# Shaping a minibinder for glucan 1,6-alpha-glucosidase

The target was glucan 1,6-alpha-glucosidase from Lacticaseibacillus paracasei subsp. paracasei.

Target sequence: MNVEAALAAPESVFYTYQQLIALRHEHDIVVHGAFTLLATVPGVMAYYRTLGTARWLVVANLTATIQPFHLPAPLKQVLITNLPGTPGETLAPYQTFAAVID

Starting binder sequence: GSFEDFLEIAKIIREEGFSEDIAVFLGAAIKRALPGKPLTPKRVKKLKKLAKAIAKYADLEPPEEYKKFKEEFLDILREVLED

The two are predicted to dock like this:
Amino acid sequence: MNVEAALAAPESVFYTYQQLIALRHEHDIVVHGAFTLLATVPGVMAYYRTLGTARWLVVANLTATIQPFHLPAPLKQVLITNLPGTPGETLAPYQTFAAVID
Amino acid sequence: GSFEDFLEIAKIIREEGFSEDIAVFLGAAIKRALPGKPLTPKRVKKLKKLAKAIAKYADLEPPEEYKKFKEEFLDILREVLED
Repeated sequence: MNVEAALAAPESVFYTYQQLIALRHEHDIVVHGAFTLLATVPGVMAYYRTLGTARWLVVANLTATIQPFHLPAPLKQVLITNLPGTPGETLAPYQTFAAVID
Repeated sequence: GSFEDFLEIAKIIREEGFSEDIAVFLGAAIKRALPGKPLTPKRVKKLKKLAKAIAKYADLEPPEEYKKFKEEFLDILREVLED
């Protein structure tokens, strides 16, 4: 039930920040990776980060509705996500993830 | 709308020197925390304060004043989320 109004929002945001800083520390691609924006439907943002042979896909559905999104290649490893599972042909509302991609 | 508000939040974070990844993920997390709440000028000002606080501690490993940083982060964010 719903202790989560106070605990979920600010501490969840803080936890997301902690995860991102850890990724930045552990991976030069966050600092030095080349940025390539992908074509998507309005309300969805997707891009690659590329450094050497490493490539990351970052995807965010920034709407309150289900949006179409087709993975351009198989995911190798999910690095951070706000929802379990990998996307098929759609993104759930506010679904956001970063993953190593072929 | 929701997407335009996200873009403004992400811009605020990027202006403090953060990578696109941090701006996108943190912006999405903040936007999700603000359901149905407009991005007013007052809220924008508090978000700018949050972004500066984050930038102040971002290069610390581990943060030298982690407890103080966490308290500051949460206090400012609660102000952003109030209403």

Every structure and outcome described here was predicted by computation, and none was measured in an experiment.

## Helix 2, helix 4 and the loop after helix 3

The first mutant combined V24W in the binder's helix 2 with K70Y in helix 4. V24 lay against the target's M45 and Y47, and K70 against its F14. Set beside the starting sequence, the mutant was predicted to bind more weakly.

The tryptophan additionally reached target F35 and the tyrosine stayed on F14, but binder F3 lost touch with target G43. The extra bulk may have disturbed the fit, though neither change could be blamed alone. The starting design remained the parent sequence, the one on which the next mutant was built.

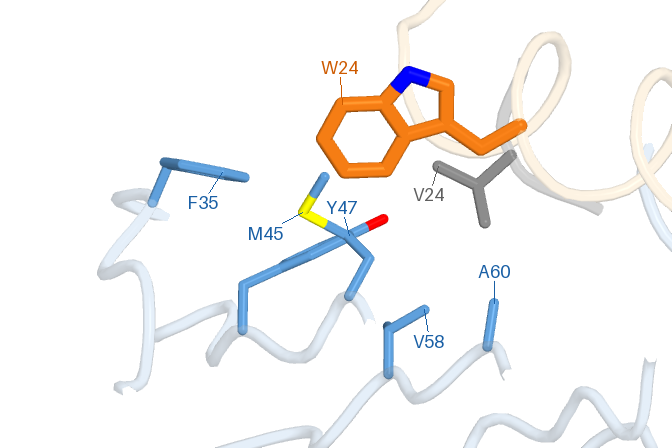
V24W, with the old side chain in gray, the new one in orange, and target residues including F35, M45 and Y47 in blue. Here and below, any dashes link polar atoms that lie close in one sampled model; some don't hold up in repeat predictions, and the text doesn't count them.

E65Q removed a negative charge from a helix 4 position that had no lasting contact with the target. In this mutant, predicted recognition of the target was about equal to that of the parent sequence.

The glutamine found no partner either, which probably explained the indifference, although a hydrogen bond between binder Y66 and target Q18 disappeared. The change was not kept.

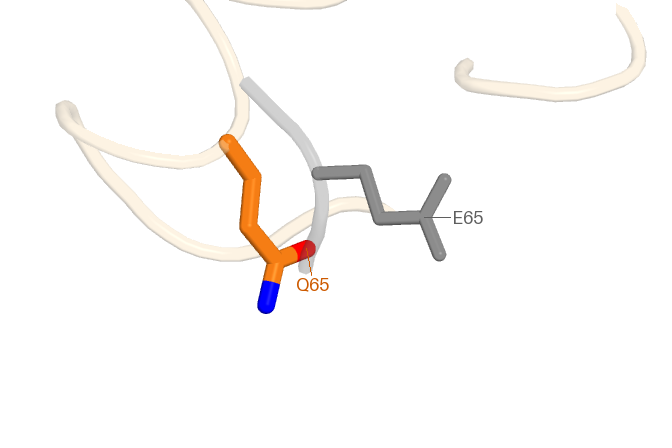
E65Q, with no target residue near enough to be drawn.

Next came A28M with A58V. In helix 2, A28 only grazed target L62 and T96, while A58, in the loop after helix 3, made a backbone hydrogen bond to target R24. The predicted effect on binding was an increase.

M28 settled against target L62 and Y94, and binder V58 traded the hydrogen bond for light contact with target Y17, I21 and R24. Binder S2, F3 and V24 gave up some contact. Methionine plausibly filled hydrophobic space that alanine had left open, but its contribution was not separated from the valine's. Both changes entered the parent sequence.

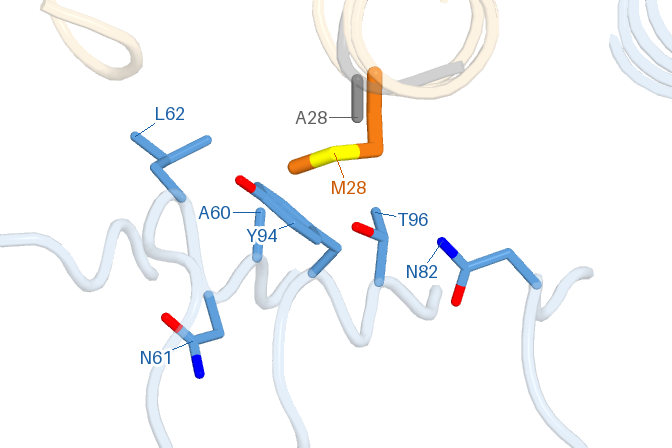
A28M among target residues including L62, Y94 and T96.

I30A trimmed a helix 2 isoleucine that only brushed target V13. What it produced was much weaker predicted binding.

The binder could no longer be placed reliably on the target. So slight a contact hardly explained that result. The isoleucine may instead have supported the binder's own fold, a job for which alanine would be too small. I30 stayed.

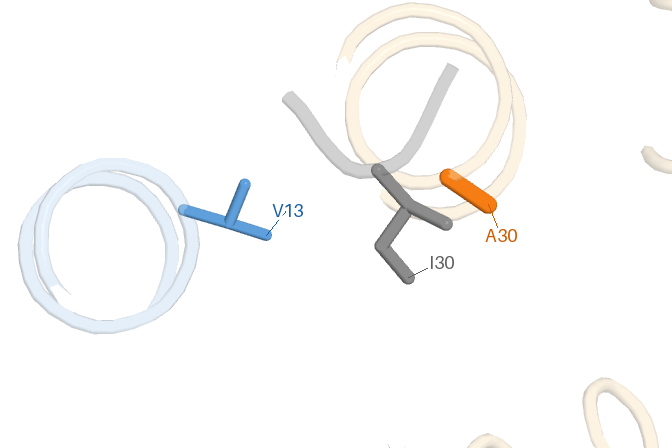
I30A beside target V13.

## Helix 1 and the target's L62

F6A removed a helix 1 aromatic ring that rested on target L62. Compared with the parent sequence, this mutant was expected to bind more weakly.

Alanine made no stable contact, and although binder F3 regained target G43, that apparently did not compensate. The ring probably helped by shielding the hydrophobic leucine from water, and F6 was retained.

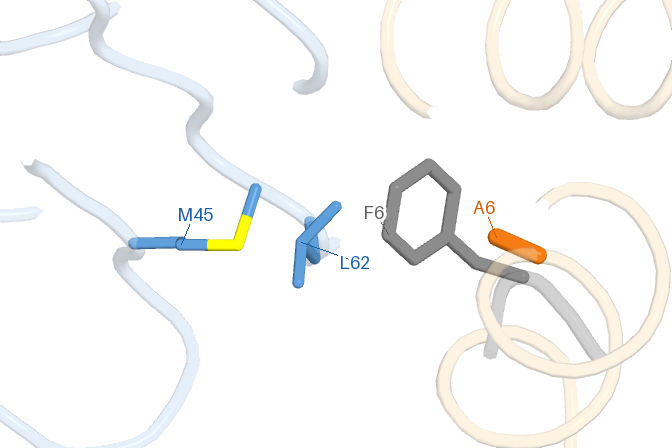
F6A with target M45 and L62.

## Along the face of helix 2

V24P and F25Y changed neighboring residues together. V24 lightly touched target M45, Y47, A60 and T96, while F25 sat in a largely hydrophobic pocket formed by the target's L20, V58, I80, T96, F97 and A98. In this mutant, modelled recognition was far poorer than in the parent sequence.

No dependable bound arrangement emerged. Proline lacks the backbone hydrogen that helps hold a helix together, and tyrosine would bring a polar hydroxyl into an oily pocket. Either could have been responsible, and both were dropped.

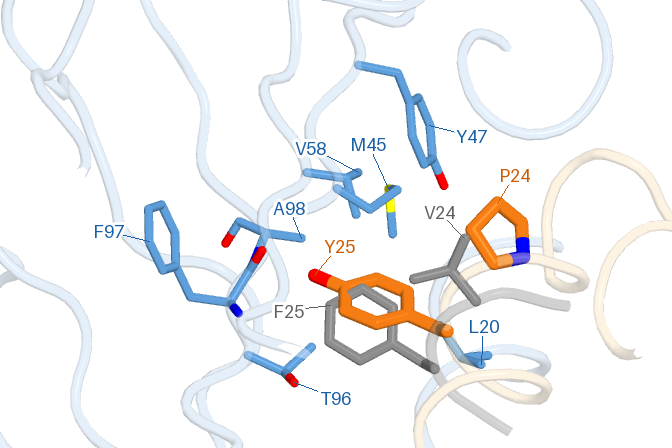
V24P and F25Y with target residues including L20, M45, Y47 and F97.

I22Y put an aromatic ring where isoleucine had leaned on target R24. The predicted change in binding was essentially none.

Tyrosine spread across target Y17, L20, I21, R24 and V30, and binder L26 picked up target L20. The cost of accommodating a larger, partly polar group may have cancelled the benefit of the wider footprint. The parent sequence kept I22.

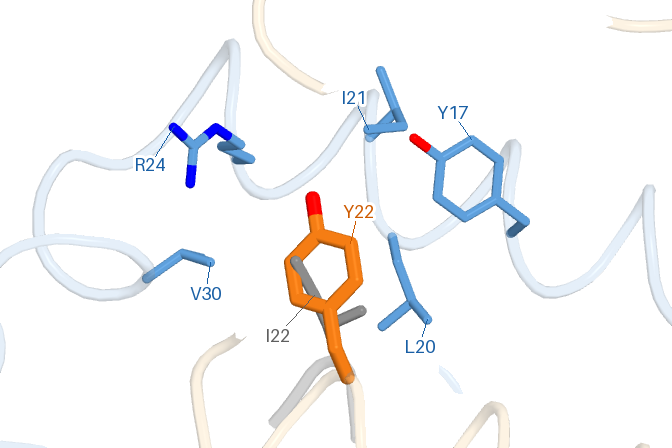
I22Y with target Y17, L20, I21, R24 and V30.

One helical turn along, L26Y replaced a leucine that lay against target Y17. What this change produced in the prediction was far weaker binding.

The complex was too uncertain for new contacts to be read. A rigid ring tipped with a hydroxyl may not have fitted the space that leucine occupied, and the change was discarded.

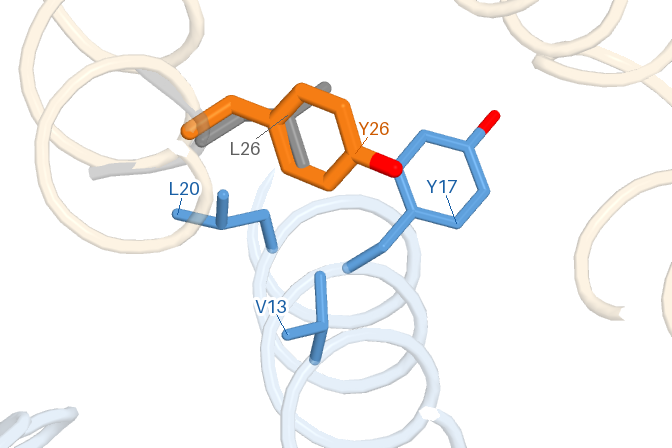
L26Y near target V13, Y17 and L20.

A29Y enlarged an alanine that nestled against target V13 and T16. Against the parent sequence, the mutant was computed to bind far more weakly.

Again, no trustworthy placement was found. An alanine in direct contact often marks a spot where two backbones approach closely, so tyrosine probably held helix 2 away from the target's helix. A29 was left in place.

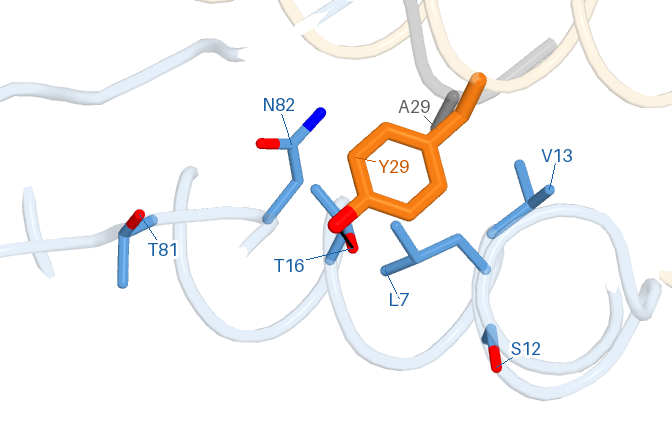
A29Y among target residues including S12, V13, T16 and N82.

## Helix 4 and the target's P10

L74Q swapped a leucine touching target P10 and E11 for a polar residue of similar size. In this mutant, predicted recognition of the target was poorer.

Glutamine merely skimmed target F14. Binder R78 also came away from target P10, and binder S2 lost its hydrogen bond to target Y94. An amide was probably a poor substitute for leucine against the nonpolar proline ring, and the change was not carried forward.

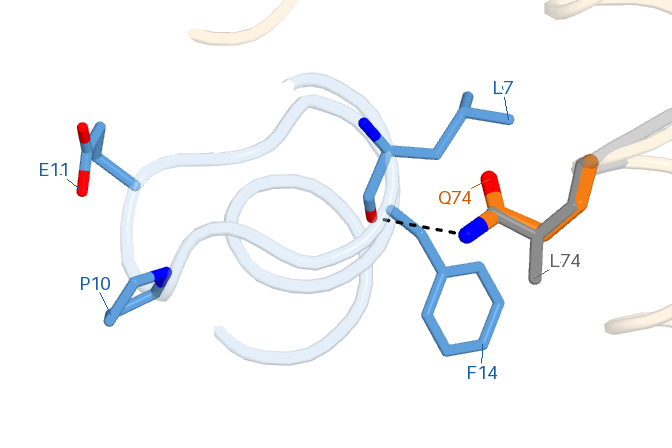
L74Q with target L7, P10, E11 and F14.

## The later turns of helix 2

M28F exchanged the methionine lying on target L62 and Y94 for phenylalanine. The computed effect on binding was a large decrease.

The ring kept those partners and added target T96, while the hydrogen bond from binder S2 to target Y94 was lost. These contacts did not explain the size of the drop. A broad, rigid ring may have strained a site to which methionine could mold itself. M28 remained.

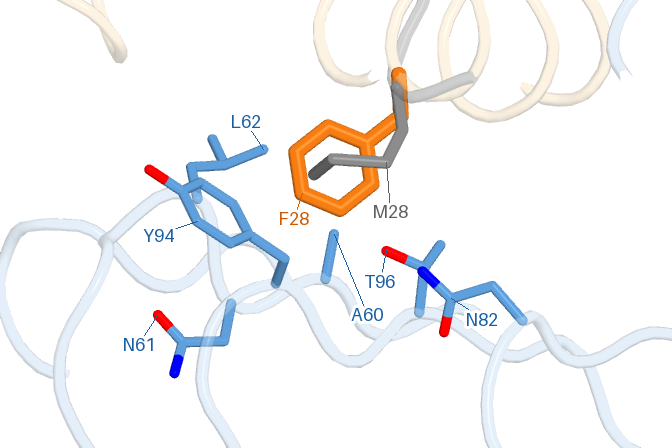
M28F with target residues including L62, Y94 and T96.

A33Q lengthened an alanine that made only glancing contact with target A9 and V13. What the change produced was tighter predicted binding.

Glutamine rested more fully on target A9, suggesting that its extra reach closed a gap, perhaps with the amide still exposed to water. The hydrogen bond between binder S2 and target Y94 vanished here too, so it appeared dispensable. A33Q joined the parent sequence.

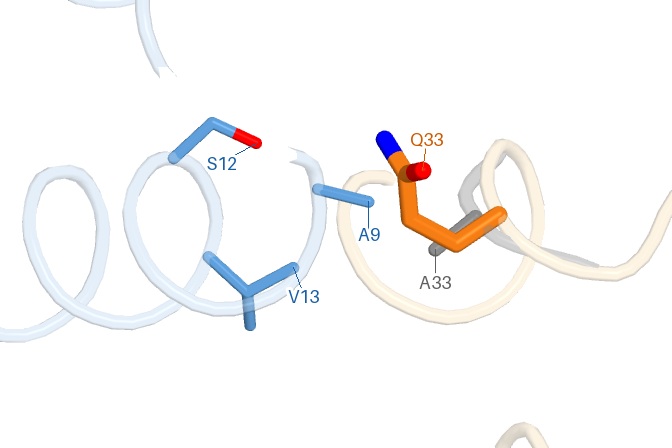
A33Q beside target A9, S12 and V13.

R32K in helix 2 was paired with Y66F in helix 4. R32 lay along target Y94, and Y66 against target F14. This mutant and the parent sequence were predicted to bind about equally well.

Both replacements kept those partners, and F66 also met target Q18. Lysine preserved a long, positively charged side chain and phenylalanine an aromatic ring, which may have been all these positions needed. Neither change was adopted.

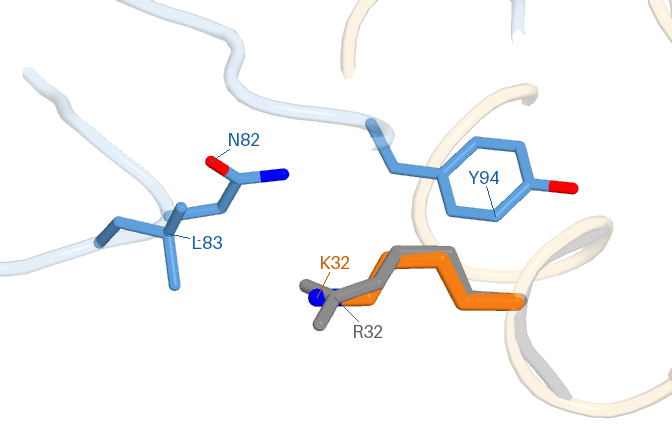
R32K with target N82, L83 and Y94.

M28H placed a smaller, more polar ring than phenylalanine where methionine contacted target L62 and Y94. In this mutant, modelled recognition fell below that of the parent sequence.

Histidine touched the same residues. Elsewhere, binder V24 and F25 gained target M45 and V58 respectively, binder Q33 formed a hydrogen bond to the backbone of target A8, and binder I22 left target L20. Those shifts offered no clear explanation. With both rings faring worse than methionine, the site seemed to prefer a flexible, nonpolar chain, and M28 stayed.

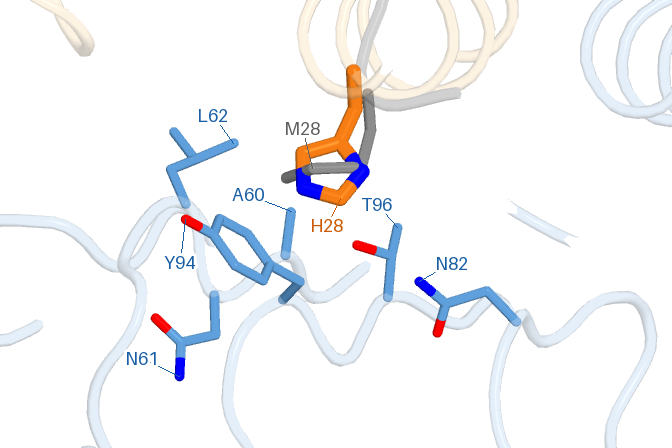
M28H among target residues including L62, N82 and Y94.

## Around the target's Y17 and R24

I54M and Y57E came together. In helix 3, I54 pressed against target Y17 and made a backbone hydrogen bond to it, while Y57, in the following loop, had no persistent target contact. The expected change in binding was an increase.

M54 preserved both interactions, and E57 just reached target Y17, so the contacts revealed little about the gain. Methionine may have fitted the ring more comfortably, or glutamate may have suited the positive charge of nearby target R24. Both passed into the parent sequence, with the credit unresolved.

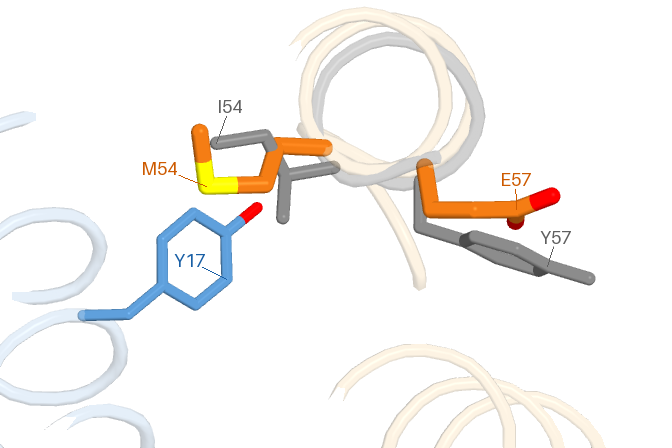
I54M and Y57E around target Y17.

L26Y was then made in this updated parent sequence, where the helix 2 leucine still rested on target Y17. What it produced was much weaker modelled binding.

This time the contacts could be read, and tyrosine touched target T16, Y17 and L20. Binder S19 lost target V30 and binder E20 lost target F35 and Y47, although binder S2, D21 and V24 gained contacts. The ring seemed to fit only by shifting the start of helix 2, and it was again rejected.

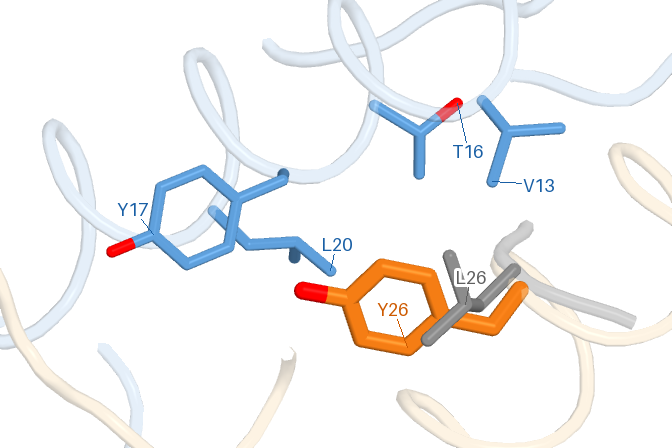
L26Y with target V13, T16, Y17 and L20.

V58I added a carbon to the binder's loop valine, which lay against target R24 and made a backbone hydrogen bond to target H25. Relative to the parent sequence, the mutant was predicted to bind about the same.

Isoleucine contacted target I21 and R24 without that hydrogen bond, and binder L26 gained target T16 and L20. The gains and the loss may have balanced. The binder kept its valine.

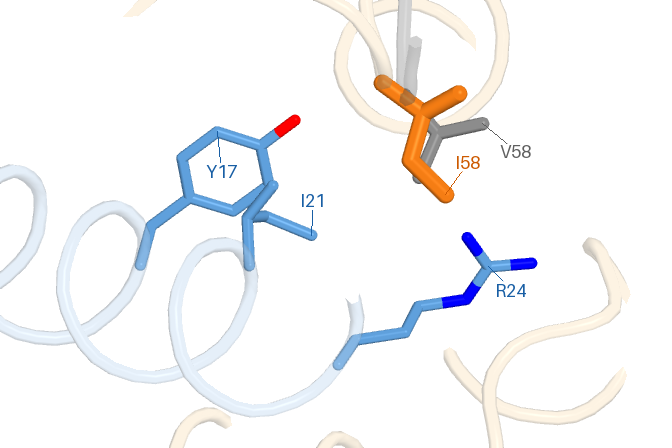
V58I beside target Y17, I21 and R24.

L26M replaced the branched leucine on target Y17 with a longer, unbranched side chain. In this mutant, predicted recognition was improved over the parent sequence.

Methionine spanned target T16, Y17 and L20. Binder E57 took over from D59 in the salt bridge to target R24, and binder V58 no longer leaned on that arginine. Tyrosine had reached the same residues as methionine, as had leucine in the V58I mutant, so touching them was not enough. Methionine probably covered them with less strain, and the rearranged salt bridge may have helped. The change was kept.

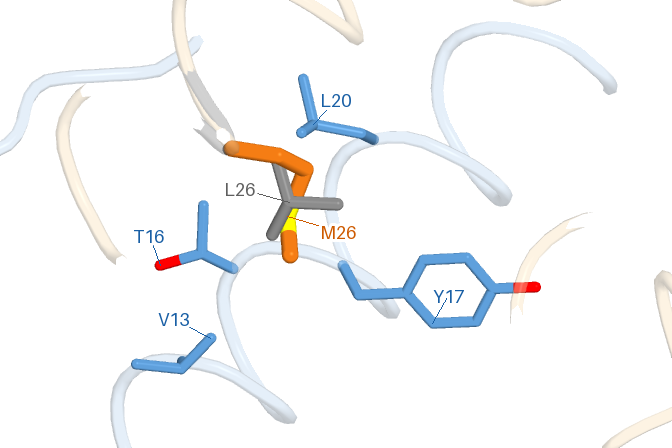
L26M with target V13, T16, Y17 and L20.

## The whole interface

The best design carried L26M, A28M, A33Q, I54M, Y57E and A58V. It was predicted to bind far better than the starting sequence, with a confidently modelled interface.

Final binder sequence: GSFEDFLEIAKIIREEGFSEDIAVFMGMAIKRQLPGKPLTPKRVKKLKKLAKAMAKEVDLEPPEEYKKFKEEFLDILREVLED

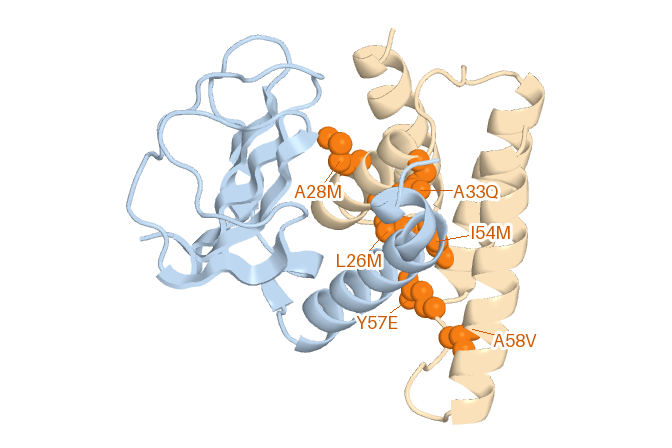
The final complex, with the target in pale blue, the binder in pale orange, and side chains that differ from the start as orange spheres.

The predictions favored a binder whose helix 2 presented a closely fitted, mostly hydrophobic face. That meant phenylalanine at 25 in the pocket around target L20 and F97, flexible methionines at 26 and 28, a small alanine at 29, and the reach of glutamine at 33. Around it, they favored an aromatic ring at binder position 6 for target L62 and leucine at 74 for target P10. The binder's Y66, F69 and F73 covered the region around target F14, while its acidic D21 and E57 paired with target R49 and R24, although the individual worth of those contacts was not established.

The changes to avoid were rings at binder positions 26, 28 and 29, alanine at 6 or 30, a polar glutamine at 74, and the pairs V24P with F25Y and V24W with K70Y. Reaching more of the target did not reliably improve predicted binding. At positions 26 and 28, in the middle of the interface, the predictions favored nonpolar side chains supple enough to follow the target's surface.